# Mutating a helical minibinder against a streptococcal RusA family nuclease

The starting design was a 69-residue minibinder that laid its first and third helices against a RusA family crossover junction endodeoxyribonuclease from Streptococcus.

Target sequence: MKLTLNIEPKPQSRPRLAVVRGRASAYEKNDMRLWRRQCALLVRNQWKGKKHDAALKVKATFYIKPTKQLLNTKYKRPMLEAETIPVATLPDTDNYIKSLFDSISDAGCVWTDDGRVSEIWAKKVYSLNPRIEVEIEELHE

Starting design: QNDLIKIFKKMVKKIKISNITKEQFKKEVKKELKKNASEFFSKDNKELFLEWMLELYDDYQEEKRRRRQ

Predicted starting complex, target first:
């Protein structure tokens, strides 16, 4: 099943540190939790399939907002519009995967646990229409 | 989708800018959900949205306390 999540991709952020009862403790930034909840509701509203409990394959494309420099580079505009320019800078692709998977898990309707994901294909590309496209299918044994 | 993100932004702005109480915020969230009778908000999703917004309210109040100290 294919989902198109019309939300700007957000990479998993580093947790913040606070002192709780004289000890350091890690906690999640509020903007990270906010983004994850937004993404989870987008998933819940689109998901029409069963809740998977079998091995899964995931294919994800993260469509990243262009930099100002790229927006002002006229000769690259056709490639930008075609969504063929790879993002080869930070943040790392695995941080985008992490935030997406946590959001899908929070949605509660797609899979029992993200540990069911046995295969993943992911890429990040520049786009004038930032979004996440994700396809989720059962693997056949 | 754009409407969902706009609603989230509106609610978070109320938390950040005003001295709104949790009960007042709850009423504002319910008002917004009633006004936005979008097909994106099933009954279960409205209940989950309310629950998550109240959790976010508490999280941002804790953040405000940390910044004041």
């Amino acid at each position: 099943m294919k989902l198109t999540l019309n939300i700007e991709p957000k990479p998993q952020s580093r947790p913040r540190l606070a002192v709780v009862r004289g000890r350091a403790s890690a906690y999640e930034k509020n903007d990270m939790r906010l983004w994850r909840r937004q993404c989870a509701l987008l998933v819940r509203n689109q998901w029409k399939g069963k809740k998977h409990d079998a091995a899964l394959k995931v294919k994800a494309t993260f469509y990243i907002k262009p930099t100002k420099q790229l927006l002002n580079t006229k000769y690259k505009r056709p490639m930008l519009e075609a969504e063929t320019i790879p993002v080869a800078t930070l943040p790392d692709t695995d941080n985008y995967i992490k935030s997406l998977f946590d959001s899908i898990s929070d949605a509660g309707c797609v899979w029992t646990d993200d540990g069911r994901v046995s295969e993943i294909w992911a890429k990040k590309v520049y786009s004038l229409n930032p979004r996440i496209e994700v396809e989720i299918e059962e693997l056949h044994e | 989708q754009n409407d969902l993100i706009k609603i989230f932004k509106k609610m978070v702005k109320k938390i950040k800018i005003s001295n709104i109480t949790k009960e007042q915020f709850k009423k504002e969230v319910k008002k917004e959900l009633k006004k936005n009778a979008s097909e994106f908000f099933s009954k279960d999703n409205k209940e989950l949205f309310l629950e998550w917004m109240l959790e976010l309210y508490d999280d941002y109040q804790e953040e405000k306390r940390r910044r004041r100290q």

All structures and binding outcomes here were computed, and none was measured.

The binder's Leu4, Phe8, Val12, Phe49, Trp52 and Leu56 covered a helical stretch of the target that included Leu34, Ala40, Leu41 and Leu42. The binder's Glu55, Asp59 and Glu63 formed salt bridges with the target's Arg37, Arg33 and Arg16, respectively. Each round compared one mutation with the baseline, the best design up to that point.

## Round 1: position 48

Asparagine in place of Leu48 was computed to be strongly unfavorable. The leucine, in the binder's third helix, had rested against the target's Arg44, and the variant could not be placed with confidence. An arginine has a hydrocarbon stem beneath its charge, which the shorter, polar asparagine probably covered poorly.

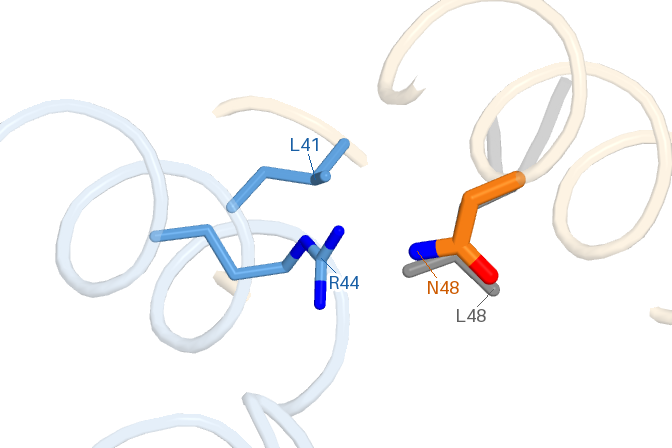
Asparagine in place of Leu48, overlaid on the earlier pose, with the old side chain gray, the new one orange and the target's Leu41 and Arg44 blue. Throughout, dashed lines are the polar contacts of just the one model drawn; a bond that most other predictions lack is treated as absent in the text.

## Round 2: position 8

With glutamine in place of Phe8, computed binding went down sharply. From the first helix, the ring had reached the target's Leu34, Arg37, Gln38 and Leu41. No reliable pose emerged for the variant, suggesting that a flexible amide could not replace a broad nonpolar surface between those leucines.

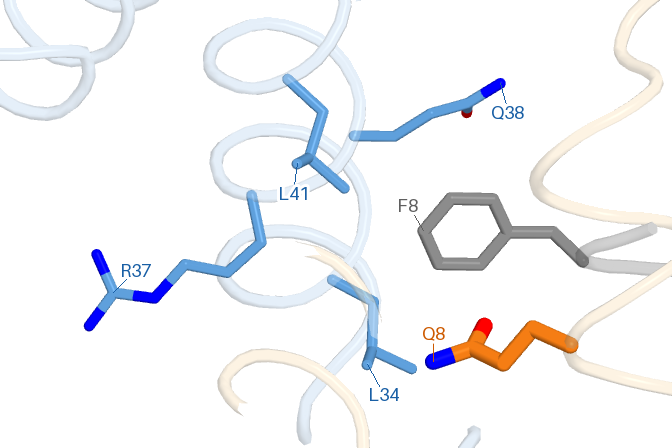
Glutamine in place of Phe8, with the target's Leu34, Arg37, Gln38 and Leu41.

## Round 3: position 63

Arginine in place of Glu63 made the design far less likely to bind, by the model. Late in the third helix, the glutamate had paired with the target's Arg16 and hydrogen-bonded to its Asn30. The variant's placement was uncertain, but reversing the charge plausibly turned attraction to Arg16 into repulsion.

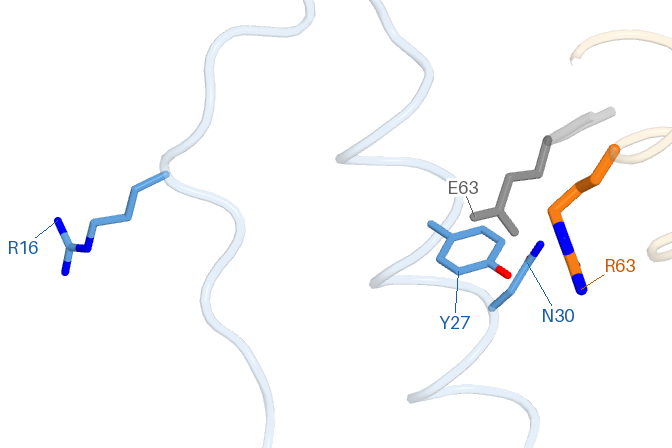
Arginine in place of Glu63, with the target's Arg16, Tyr27 and Asn30.

## Round 4: position 52

Phenylalanine in place of Trp52 was predicted to be highly deleterious. The tryptophan had spread from the third helix across the target's Arg37, Ala40 and Leu41, and without it the model settled on no trustworthy pose. Phenylalanine is also aromatic, so the loss may have reflected its shorter reach or its lack of a hydrogen-bond donor.

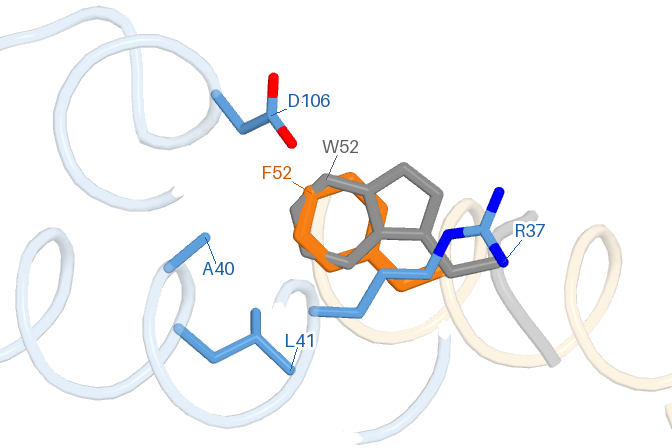
Phenylalanine in place of Trp52, with the target's Arg37, Ala40, Leu41 and Asp106.

## Round 5: position 44

Computed binding went down with leucine in place of Asp44. Both side chains, near the start of the third helix, only grazed the target's Arg44, so the contacts did not explain the drop. Losing a negative charge near that arginine may have contributed.

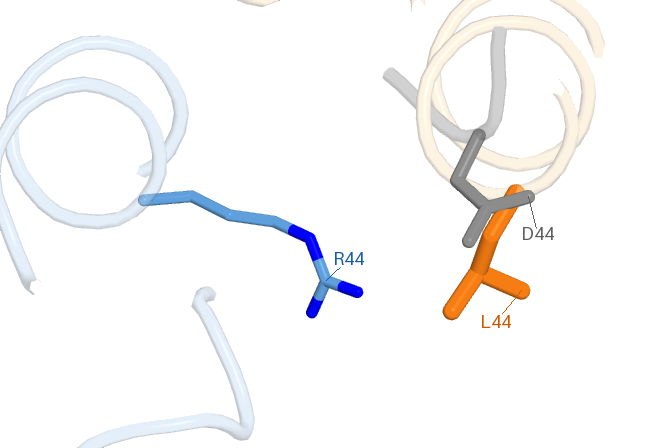
Leucine in place of Asp44, with the target's Arg44.

## Round 6: position 4

Tyrosine in place of Leu4 was computed to be very unfavorable. The leucine, early in the first helix, had nestled against the target's Leu41 and Leu42, whereas tyrosine kept only Leu41. A long, flat ring apparently fitted this pair less well than a compact, branched side chain.

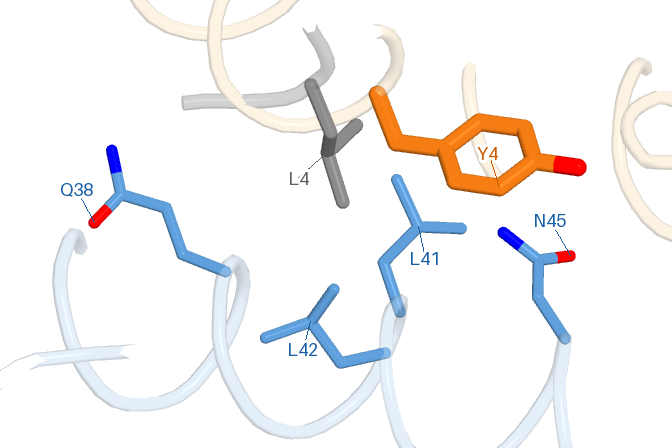
Tyrosine in place of Leu4, with the target's Gln38, Leu41, Leu42 and Asn45.

## Round 7: position 60

With valine in place of Tyr60, the design was much less likely to bind, by the model. The tyrosine had leaned from the third helix onto the target's Asn30, which valine scarcely reached. The binder's Arg66 also stopped packing against the target's Tyr27. Valine's small size and weaker preference for helices may both have loosened this end of the interface.

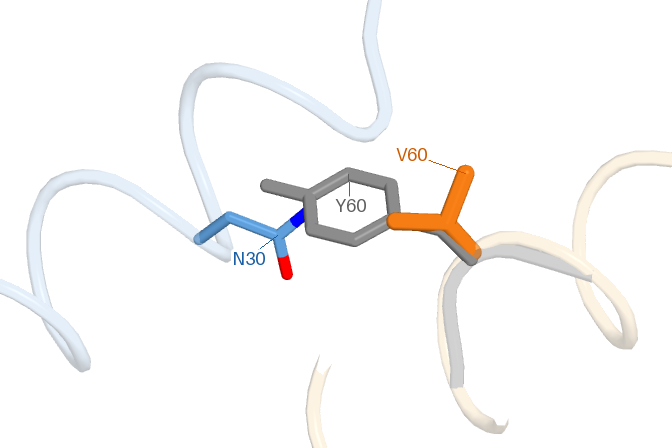
Valine in place of Tyr60, with the old binder overlaid on the new pose and the target's Asn30 shown.

## Round 8: position 5

Glycine in place of Ile5 was predicted to be neutral, and the baseline stayed as it was. The isoleucine, in the first helix, had touched the target's Ile7, while glycine merely brushed the target's Gln38. A backbone hydrogen bond appeared between the binder's Trp52 and the target's Arg37. Either the isoleucine contributed little or its loss was offset.

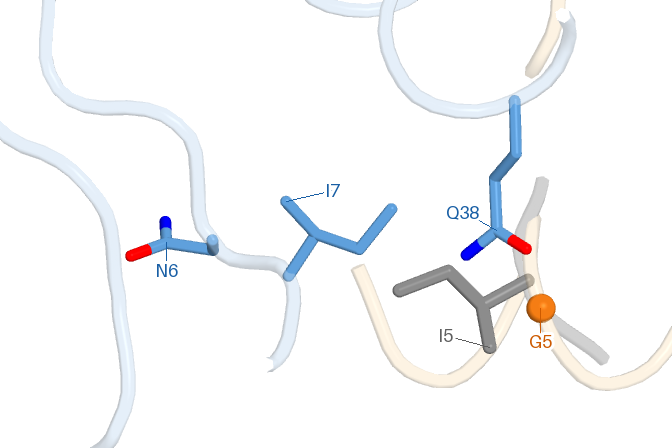
Glycine in place of Ile5, with the target's Asn6, Ile7 and Gln38.

## Round 9: position 8

Aspartate in place of Phe8 sent computed binding steeply down. The ring's packing against the target's Leu34, Arg37, Gln38 and Leu41 gave way to an uncertain pose, even though Arg37 offered an opposite charge. As with glutamine, the likely cost was putting a smaller, polar group on a largely nonpolar patch.

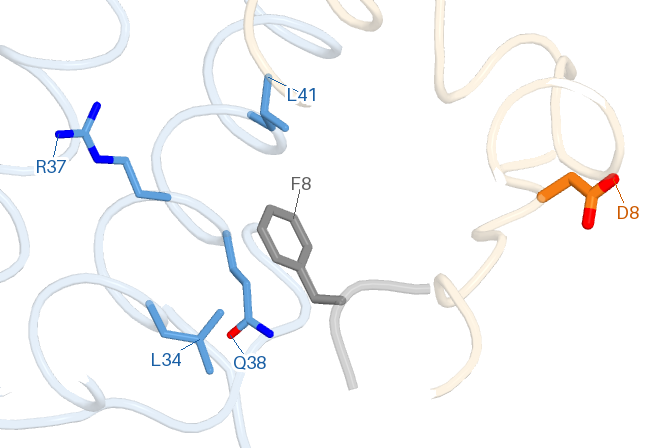
Aspartate in place of Phe8, overlaid on the earlier pose, with the target's Leu34, Arg37, Gln38 and Leu41.

## Round 10: position 56

Lysine in place of Leu56 was predicted to be severely deleterious. This third-helix leucine had packed against the target's Arg33 and Leu34, and the variant had no dependable pose. Lysine presumably matched Leu34 poorly while bringing a like charge close to Arg33.

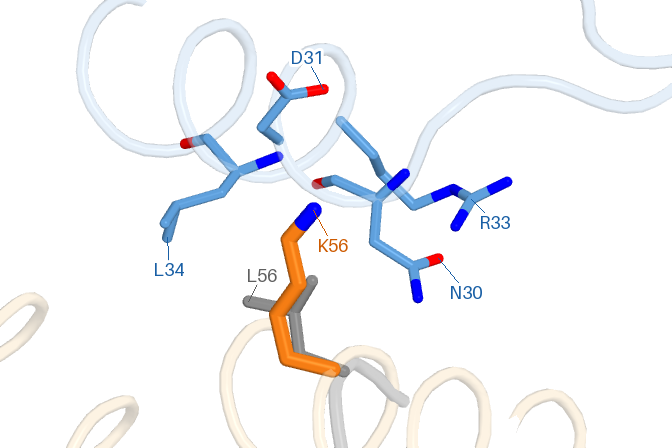
Lysine in place of Leu56, overlaid on the earlier pose, with the target's Asn30, Asp31, Arg33 and Leu34.

## Round 11: position 48

Phenylalanine in place of Leu48 left the design far less likely to bind, by the model. Where leucine had fitted against the target's Arg44, the ring yielded no convincing arrangement. Taken with the asparagine result, this suggested that the site needed a suitable shape as well as nonpolar character.

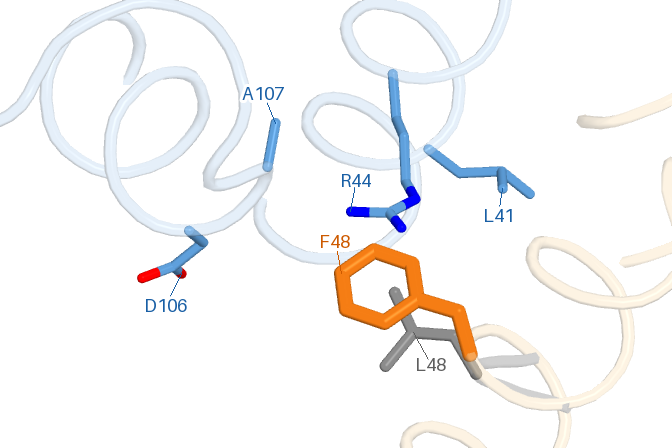
Phenylalanine in place of Leu48, with the target's Leu41, Arg44, Asp106 and Ala107.

## Round 12: position 55

Computed binding went down a long way with alanine in place of Glu55. The glutamate had formed a salt bridge from the third helix to the target's Arg37, which a methyl group cannot do. The variant's pose was unresolved, consistent with that charge pair helping to hold the helix in position.

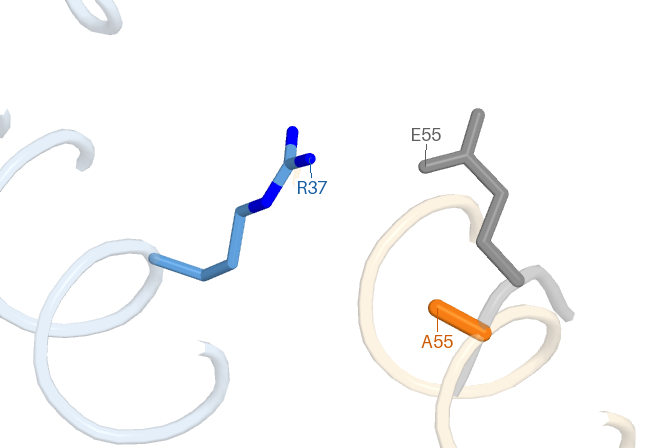
Alanine in place of Glu55, overlaid on the earlier pose, with the target's Arg37.

## Round 13: position 41

Methionine in place of Phe41 was computed to be favorable, and the variant became the baseline. From the loop before the third helix, phenylalanine had just skimmed the target's Asn45; methionine lightly touched both that residue and the target's Leu41.

Elsewhere, the binder's Glu55 gained packing against the target's Arg37, and the backbone hydrogen bond between Trp52 and that arginine appeared, as it had in round 8 without a predicted benefit. The flexible methionine may have let the helix settle better, though its own faint contacts explained little.

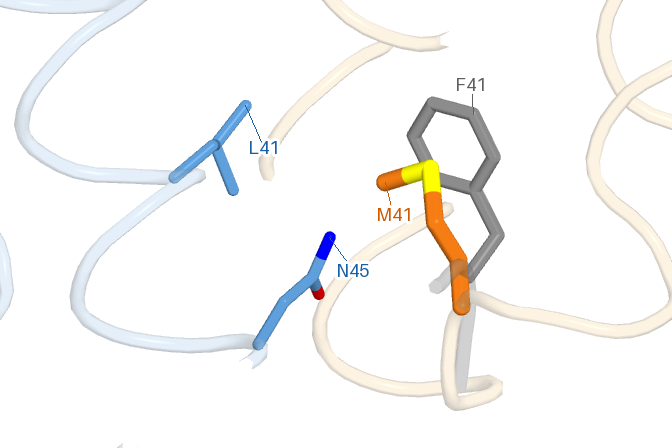
Methionine in place of Phe41, with the target's Leu41 and Asn45.

## Round 14: position 48

Lysine in place of Leu48 was computed to be markedly unfavorable. Like leucine, it packed against the target's Arg44, and the binder's Asp44 gained a salt bridge to that arginine. However, the binder's Leu4, Ile5 and Glu55 lost their packing against the target's Leu42, Ile7 and Arg37, respectively. A positive charge beside Arg44 may have unsettled the fit, and all three replacements pointed to a preference for a medium-sized aliphatic side chain.

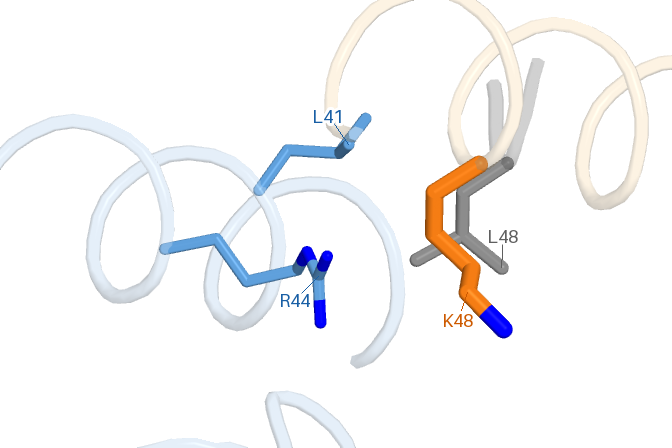
Lysine in place of Leu48, with the target's Leu41 and Arg44.

## Round 15: position 45

Alanine in place of Asn45 was predicted to be beneficial and was carried forward alongside Met41. In the baseline, this third-helix asparagine had packed against the target's Leu41 and Arg44 and hydrogen-bonded to the target's Arg44 and Asn45. Alanine simply rested against the target's Asn45.

The binder's Phe40 and Ser42 gained backbone hydrogen bonds with that same target residue, and the binder's Asp44 formed a salt bridge with the target's Arg44. In exchange, the binder lost Glu55's packing on Arg37, Leu56's packing on Arg33 and Asp59's backbone hydrogen bond with Asn30. The smaller side chain probably made room for the loop to approach the target.

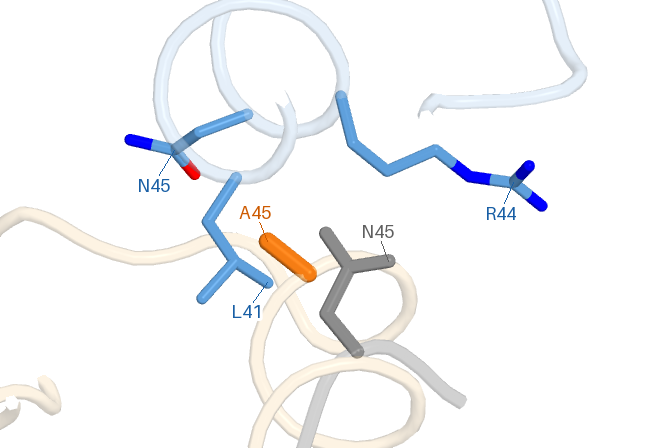
Alanine in place of Asn45, with the target's Leu41, Arg44 and Asn45.

## Round 16: position 52

With tyrosine in place of Trp52, computed binding was essentially unchanged, so tryptophan stayed. Tyrosine retained the packing against the target's Arg37, Ala40 and Leu41, and replaced packing against its Asp106 with a hydrogen bond to that residue's backbone. The binder's Leu56 also gained contact with the target's Arg37. The hydroxyl may have supplied what phenylalanine lacked, although that mutation was tested on an earlier baseline.

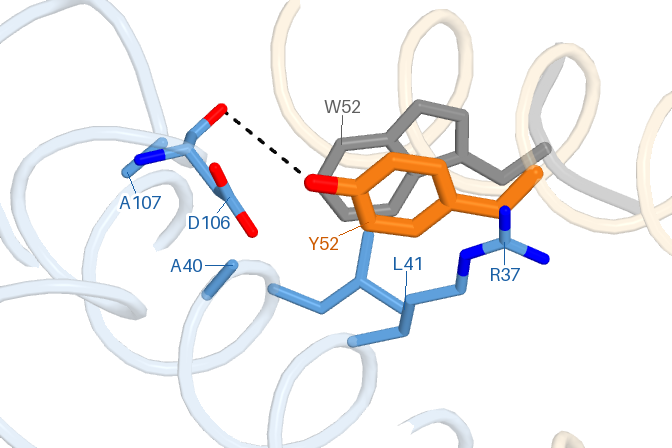
Tyrosine in place of Trp52, with the target's Arg37, Ala40, Leu41, Asp106 and Ala107.

## Round 17: position 59

Glutamate in place of Asp59 was predicted to be strongly deleterious. Both acids bridged from the third helix to the target's Arg33. The binder's Leu4 and Met41 gained packing against the target's Asn45 and Leu41, respectively, but its Val12 and Leu56 both lost the target's Leu34. The extra methylene may have preserved the salt bridge at the price of shifting the binder off that leucine.

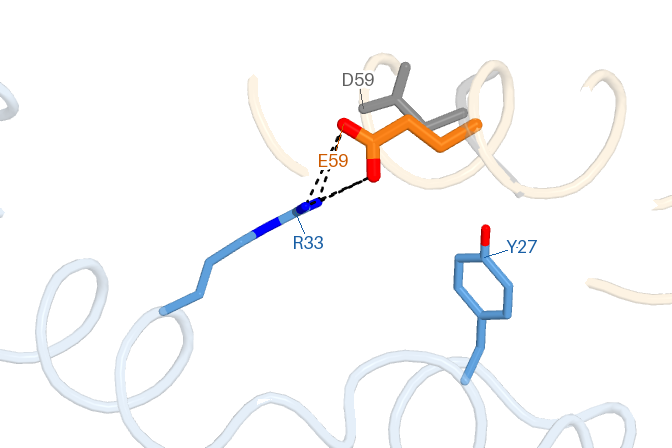
Glutamate in place of Asp59, with the old binder overlaid on the new pose and the target's Tyr27 and Arg33 shown.

## What the target wants from a binder

The best design came from round 15 and carried methionine in place of Phe41 and alanine in place of Asn45. It had a confidently predicted interface and was far more likely to bind than the starting design, by the model.

Final design: QNDLIKIFKKMVKKIKISNITKEQFKKEVKKELKKNASEFMSKDAKELFLEWMLELYDDYQEEKRRRRQ

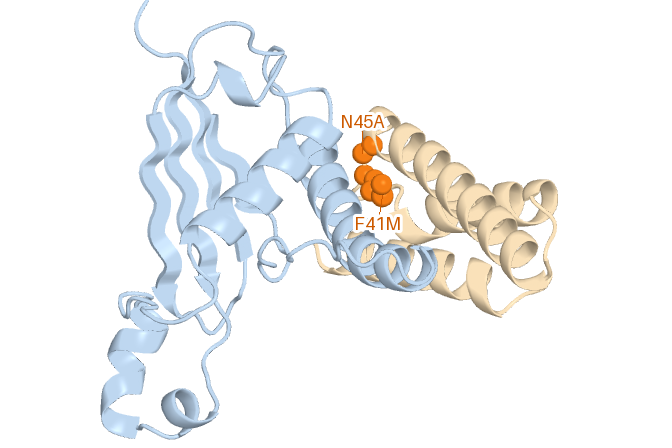
The final complex, with the target pale blue, the binder pale orange and the side chains that differ from the start as orange spheres.

The predictions favored nonpolar coverage of the target's Leu34, Leu41 and Leu42. On the binder, that meant leucine at 4 and 56 and phenylalanine at 8, accompanied by the untested Val12 and Phe49. Position 48 preferred leucine against the target's Arg44, and position 52 suited an aromatic side chain with a hydrogen-bond donor, either tryptophan or tyrosine.

Around this core, the model favored acids facing the target's arginines: Asp44 at Arg44, Glu55 at Arg37 and the short Asp59 at Arg33. It also preferred methionine at 41 and a small alanine at 45, with the binder's loop hydrogen-bonded to the target's Asn45. Tyr60 and Glu63 mattered in the starting design but were not among the final contacts, and position 5 tolerated glycine.

The predictions argued against polar or charged replacements in the core, positive charges beside the target's arginines, and bulky rings at 4 or 48. Even lengthening Asp59 by one carbon was computed to be costly, so a side chain's reach deserved as much attention as its charge.